Side-chain swaps in a minibinder against RsfS

The target was the ribosomal silencing factor RsfS from Chlamydiota.

Target sequence: MRHLQKAAQIIFDKKGFNILAIDVRGSSTLTDYVLFGEGSVDRHVIAIAKEIIDILKKEGERPIHVEGLEVGDWIVIDYLDYMIHLFMPGLRDKYQLETLFQEGEIIELKIELNESSSG

Starting binder sequence: NREILRLQSKIRWFLRLAERLMRRMQEAKEEEERARRSGESGEERERELERLEKIQRNTRNEWRIIQRILQELYQELREELQ

A model of the two together, with the target as the first chain:
């Protein structure tokens, strides 16, 4: 949960959008939490994904699988207990991926705006 | 072809998820068999059997959804290869 929150903050800080987290512990046997986010173009999506992987690695979190980095339009970072899906616009709805997790409960994310950072 | 690579990538990912579901189903079935053969009885055993049944139901539902998505992905891949 703490690492999912940090991943969401990274998406926001790198100008990703449409950020959604879902608690699926009661309805899924695949994972406990799912995080969705979007970037504007493939290179943006790749940059977000790499930043998440790099930062979480420093906290001892390594994904069991990363899929889609070579193309960048839909990237999955699978940490087993949580998954992160990053998309270019348009792909998120095409396969109705959220139907897999539709019985979950939306998580209220605590996103910090970083306006209090001293310059 | 970028679209072919994307479809192949997603097929691989959903196949990995299907394998995870198969493992969880097998584990739940093995635990259920052990609970039924243990000779124990009472409410704890019933709660355990109910928990395992819910896992199996959720796994079957997720399997059905993943198979539908895979069928759609295979159809799209076939079309891209024409």
């Amino acid at each position: 949960m703490r690492h999912l929150q940090k991943a969401a903050q990274i998406i926001f800080d790198k100008k990703g959008f449409n950020i959604l987290a879902i608690d699926v512990r009661g309805s899924s046997t695949l994972t406990d939490y799912v995080l969705f986010g979007e970037g504007s173009v493939d290179r943006h999506v790749i940059a977000i994904a790499k930043e998440i992987i790099d930062i979480l690695k420093k906290e001892g979190e390594r994904p069991i699988h990363v899929e889609g980095l070579e193309v960048g339009d839909w990237i999955v970072i699978d940490y087993l207990d949580y998954m992160i899906h990053l998309f270019m616009p348009g792909l998120r709805d095409k396969y109705q991926l959220e139907t897999l997790f539709q019985e979950g409960e939306i998580i209220e994310l605590k996103i910090e705006l970083n306006e209090s950072s001293s310059g | 072809n970028r679209e072919i690579l994307r479809l192949q990538s997603k097929i691989r990912w959903f196949l990995r998820l299907a394998e995870r579901l198969m493992r969880r189903m097998q584990e739940a079935k093995e635990e259920e068999e052990r609970a039924r053969r243990s000779g124990e009885s009472g409410e704890e055993r019933e709660r355990e059997l109910e928990r395992l049944e819910k896992i199996q139901r959720n796994t079957r539902n997720e399997w059905r959804i993943i198979q539908r998505i895979l069928q759609e992905l295979y159809q799209e891949l076939r079309e891209e290869l024409q």

All structures and binding outcomes here were predicted by computation, and none was measured.

The first variant swapped R to L at position 12, in the binder's first helix, and predicted binding was reduced. R12 had formed salt bridges with target E67 and E70, whereas leucine made no lasting contact. This acidic patch appeared to need a positive partner. The starting sequence remained the working design.

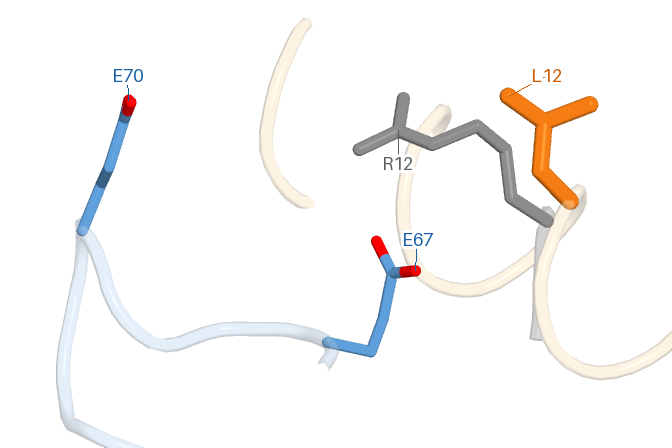
R to L at position 12 beside target E67 and E70, with the old side chain in gray, the new one in orange and target residues in blue. In every panel, a dashed line is a polar contact in that particular model; some don't hold up in repeat predictions, and the text doesn't count them.

Swapping R to K at position 12 also weakened the modelled interaction. Lysine kept the charge but only grazed target E67, and the salt bridges were gone. Charge alone seemed insufficient without arginine's reach and broad guanidinium group, and R12 stayed.

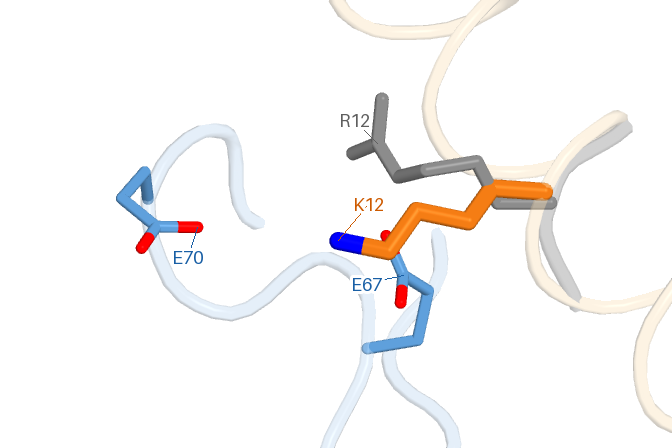
R to K at position 12, with target E67 and E70.

With E to S at position 76, in the second helix, predicted binding was essentially unchanged. Glutamate had made a salt bridge to target K94 and had leaned on target Y95, sharing a hydrogen bond with it. Serine held none of this, while binder R6 gained contact with Y95. The lost interactions may have been worth little, or been offset. The swap was not kept.

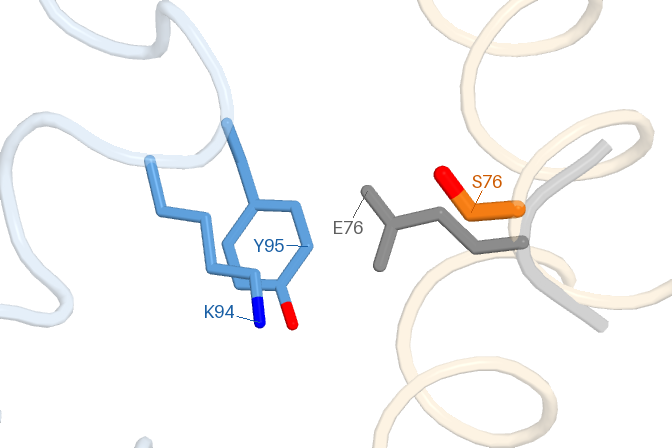
E to S at position 76, with target K94 and Y95.

F to Q at position 14, in the first helix, was strongly disfavored by the calculation. Phenylalanine had rested against target W74 and L97; with glutamine, the binder could not be placed reliably on the target. A polar amide was probably a poor substitute on this hydrophobic patch. F14 was retained.

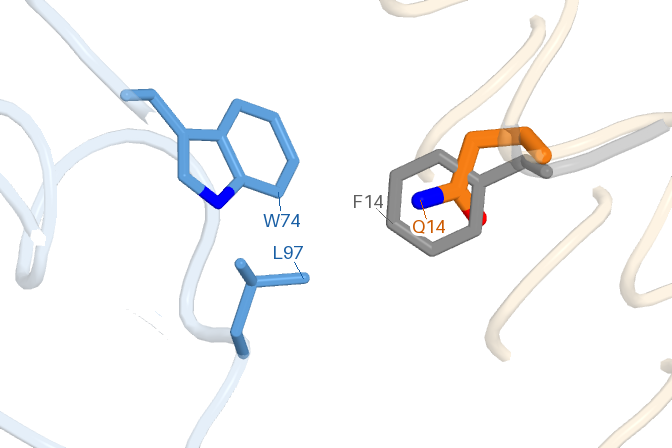
F to Q at position 14, with target W74 and L97.

R to Y at position 2, at the start of the first helix, left predicted binding about the same. Tyrosine preserved contact with target V71 but gave up arginine's hydrogen bond to that residue's backbone and its salt bridge to target D42. Those polar links appeared dispensable. The working design did not change.

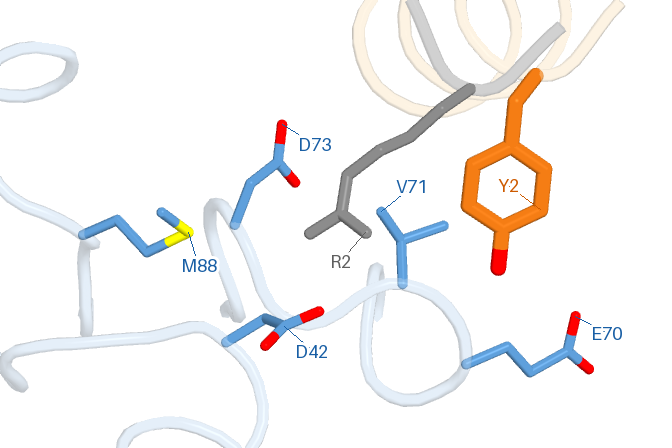
R to Y at position 2, with target D42, E70, V71, D73 and M88.

The next variant carried E to M at position 62, in the second helix, and the modelled interaction became much weaker. Glutamate had hydrogen-bonded to target S28 and T29, including the T29 backbone, while lying against S28, L30 and L100. Methionine kept that packing and reached target F101, but lost the hydrogen bonds. Extra nonpolar contact apparently could not replace them, and the swap was dropped.

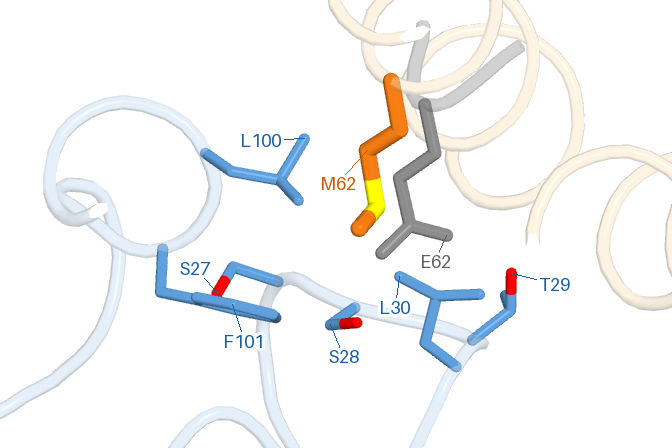
E to M at position 62, with target S27 through L30, L100 and F101.

E to L at position 62 was likewise predicted to diminish binding sharply. Leucine touched only target S28 and L100, without hydrogen bonds, and binder N58 lost contact with target S27. Both swaps here suggested that the carboxylate mattered because it satisfied the target's hydroxyl and backbone groups. E62 stayed.

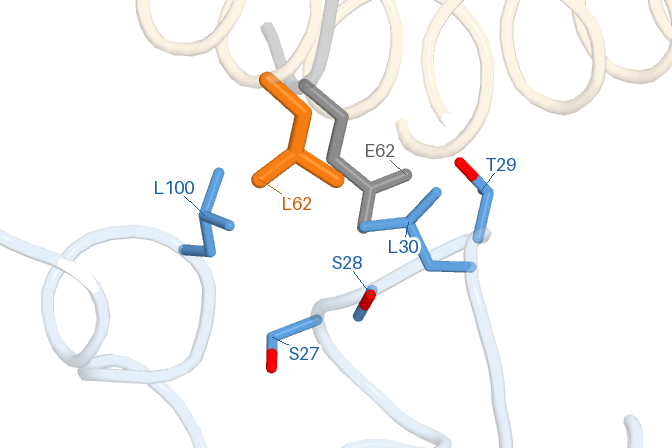
E to L at position 62, with target S27 through L30 and L100.

After N to I at position 58, in the second helix, predicted binding was improved. Asparagine had touched only target S27, whereas isoleucine lay along S27, S28 and T29. Its branched, nonpolar side chain probably covered this stretch more snugly, a helical turn from binder E62. Although binder R2 lost its packing against target V71, this variant became the working design.

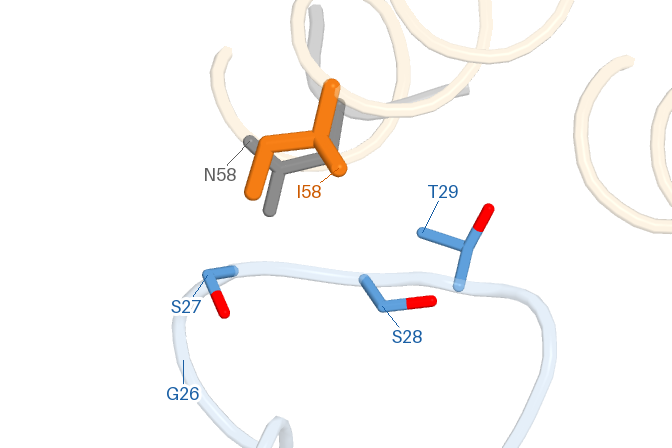
N to I at position 58, with target G26, S27, S28 and T29.

On that background, R to A at position 6, in the first helix, made the modelled interaction stronger. Arginine had formed a salt bridge with target D73, touched L91 and hydrogen-bonded to Y95, but it also sat near the target's positive K94. Alanine simply met target V71. Binder K10 took over the D73 salt bridge and gained contact with Y95, giving up a hydrogen bond to the target W74 backbone, while binder S9 gained one to the target G68 backbone. Relief of charge repulsion and room for the neighbors to resettle may both have helped. The working design now carried A6 and I58.

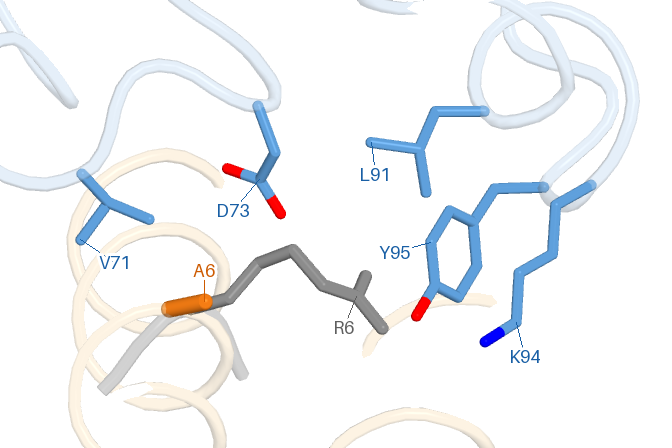
R to A at position 6, with target V71, D73, L91, K94 and Y95.

R to V at position 20, in the first helix, gave weaker predicted binding than this new working design. Valine still touched target L30 but could reproduce neither arginine's hydrogen bond to the L30 backbone nor its salt bridge to target D78. Their loss was the likely cost, and R20 was kept.

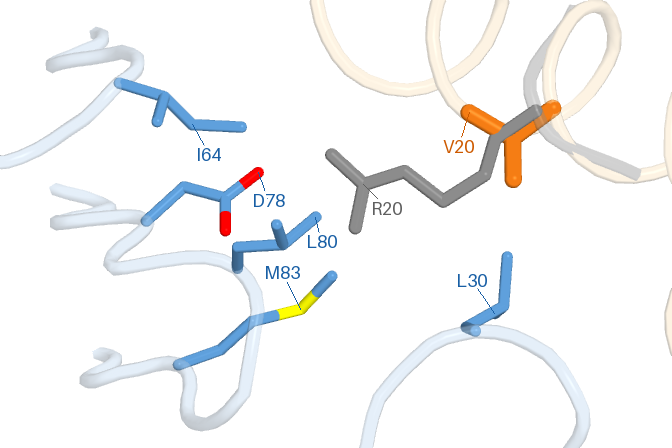
R to V at position 20, with target L30, I64, D78, L80 and M83.

R to Y at position 2 came up again, now alongside A6 and I58, and predicted binding was effectively unchanged. Arginine had engaged target D42 and V71, while tyrosine this time found no consistent partner. The result again suggested that this end of the helix contributed little. The swap was not adopted.

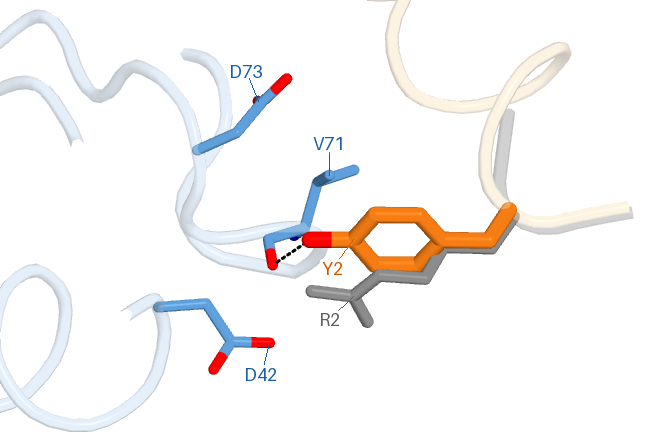
R to Y at position 2, with target D42, V71 and D73.

K to I at position 10, in the first helix, was disfavored by the calculation. Like lysine, isoleucine lay against target W74 and Y95, but it could not pair with target D73. Binder R2 picked up a salt bridge to D73, apparently without making up the difference. K10 stayed, its hydrocarbon stem and charged tip seemingly well matched to this aromatic and acidic site.

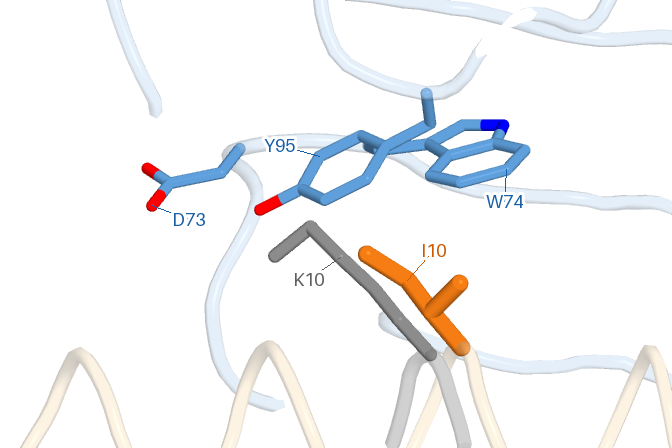
K to I at position 10, with target D73, W74 and Y95.

With L to E at position 17, in the first helix, predicted binding was reduced. Contact with target L30 persisted, but the new carboxylate sat close to target D78. Repulsion, along with a charge placed against a nonpolar side chain, probably outweighed a new salt bridge from binder R16 to D78. The variant was set aside.

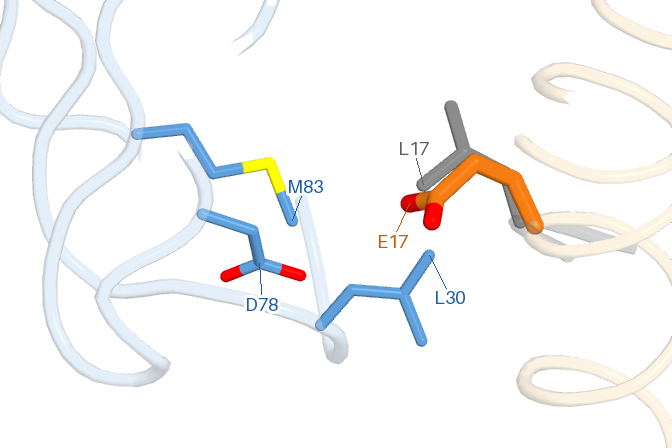
L to E at position 17, with target L30, D78 and M83.

Swapping L to F at position 21, a turn farther along, made predicted binding far weaker. Both side chains touched target L30, but binder T59 lost its hydrogen bond to target T29, and binder R12 its salt bridge to target E70. The ring may have shifted how the helices sat, though the contacts did not fully explain so large a drop. L21 remained.

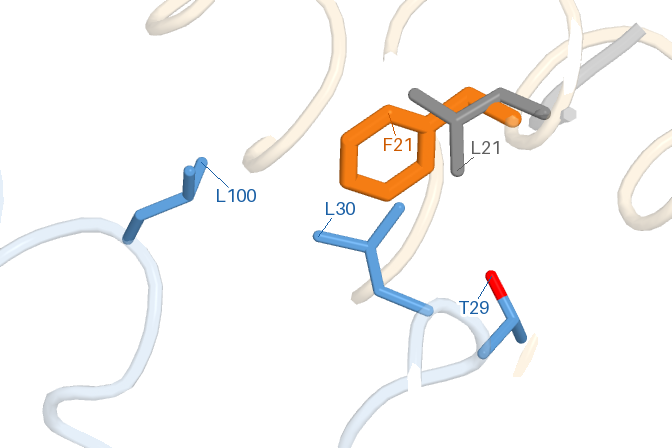
L to F at position 21, with target T29, L30 and L100.

R to Q at position 16, in the first helix, was predicted to diminish binding. In the working design, arginine both touched target H65 and hydrogen-bonded to it. Glutamine kept the contact without the bond, perhaps because it was too short to present a polar group at a suitable angle. It was not carried forward.

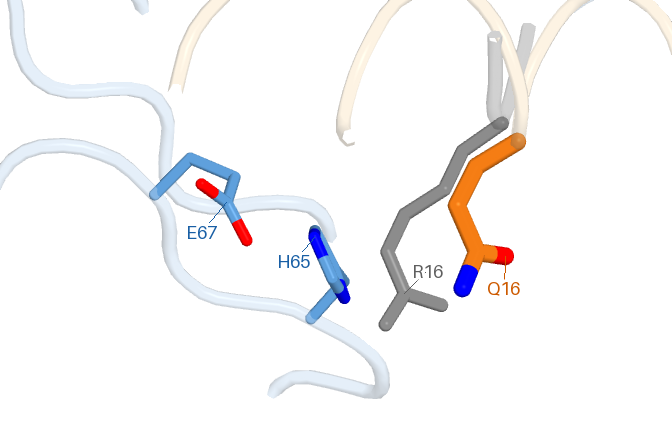
R to Q at position 16, with target H65 and E67.

For F to W at position 14, the modelled interaction got weaker. Tryptophan retained the contacts with target W74 and L97 and added L100, while binder E76 lost its packing against target Y95. Taken with the glutamine variant, this suggested a site suited to a hydrophobic group of about phenylalanine's size. F14 stayed.

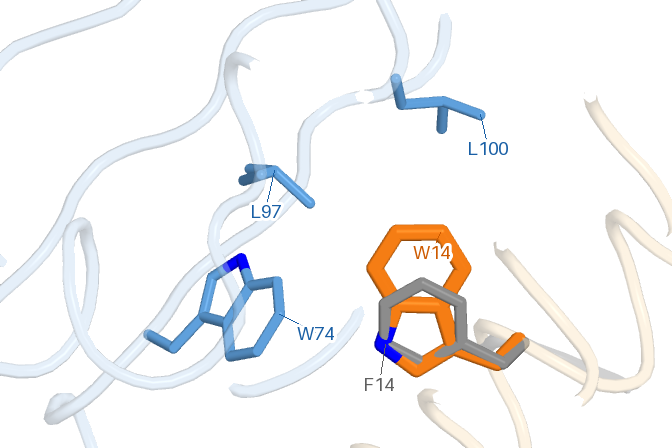
F to W at position 14, with target W74, L97 and L100.

L to F at position 17 reduced predicted binding. The ring reached target M83 in addition to L30, but binder R12 lost its salt bridge to target E70. Added bulk may have disturbed the fit elsewhere along the helix, and leucine was retained.

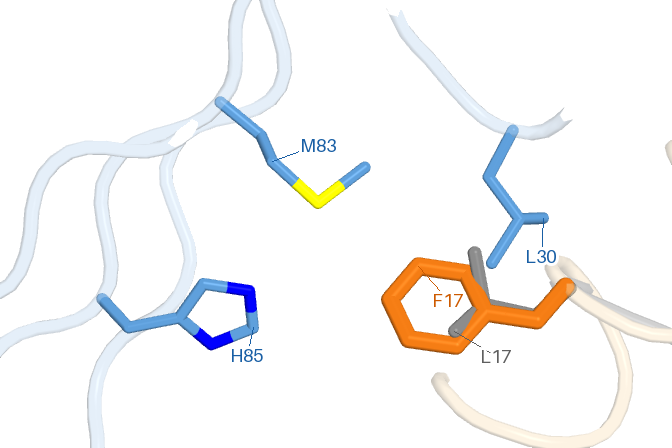
L to F at position 17, with target L30, M83 and H85.

L to W at position 21 was disfavored by the calculation. Tryptophan touched target L30 as leucine had, but binder I58 lost contact with target T29, and binder T59 traded its hydrogen bond to T29 for simple packing. Both aromatic swaps here broke that bond, consistent with crowding, although size alone could not explain why the larger ring cost less. The swap was discarded.

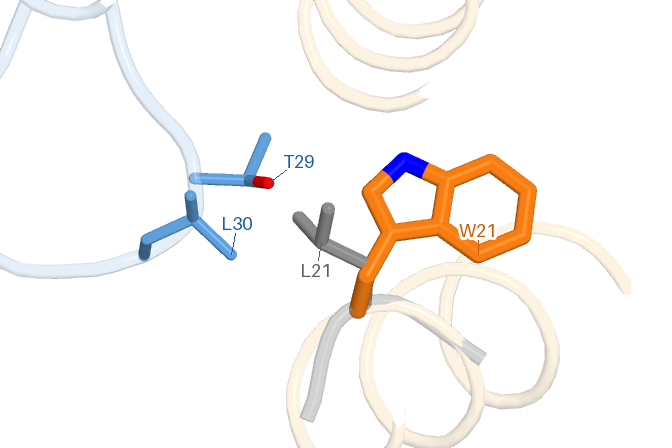
L to W at position 21, with target T29 and L30.

The best design overall combined N to I at position 58 with R to A at position 6. Its predicted binding was far stronger than that of the starting design, and its interface was modelled with confidence.

Final binder sequence: NREILALQSKIRWFLRLAERLMRRMQEAKEEEERARRSGESGEERERELERLEKIQRITRNEWRIIQRILQELYQELREELQ

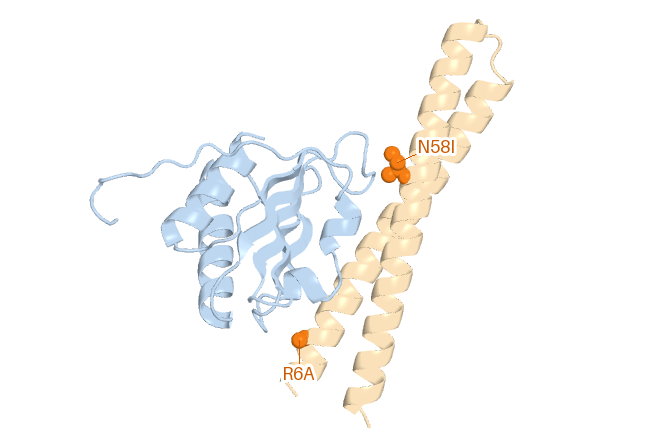
The whole final complex, with the target in pale blue, the binder in pale orange and the side chains that differ from the start as orange spheres.

On the binder's first helix, the predictions favored hydrophobic residues of moderate size: phenylalanine at 14 against target W74 and L97, and leucines at 17 and 21 against target L30. Binder W13 lay across the target's strands, though no swap tested it. Around these, the calculation preferred long, positive side chains with specific target partners: K10 for D73, R12 for E67 and E70, R16 for H65, and R20 for D78 and the L30 backbone. At position 6, near target K94, it preferred a small, neutral residue.

On the second helix, the predictions favored a hydrogen-bonding glutamate at 62 and a branched, nonpolar isoleucine at 58, together covering target S27 through L30. Binder positions 2 and 76 tolerated the swaps tried. The changes to avoid, by these calculations, were above all a nonpolar residue at 62, a polar one at 14 and an aromatic ring at 21, especially phenylalanine. Extra bulk at 14 or 17, an acid near target D78, and replacement of the basic residues at 10, 12, 16 and 20 were also disfavored.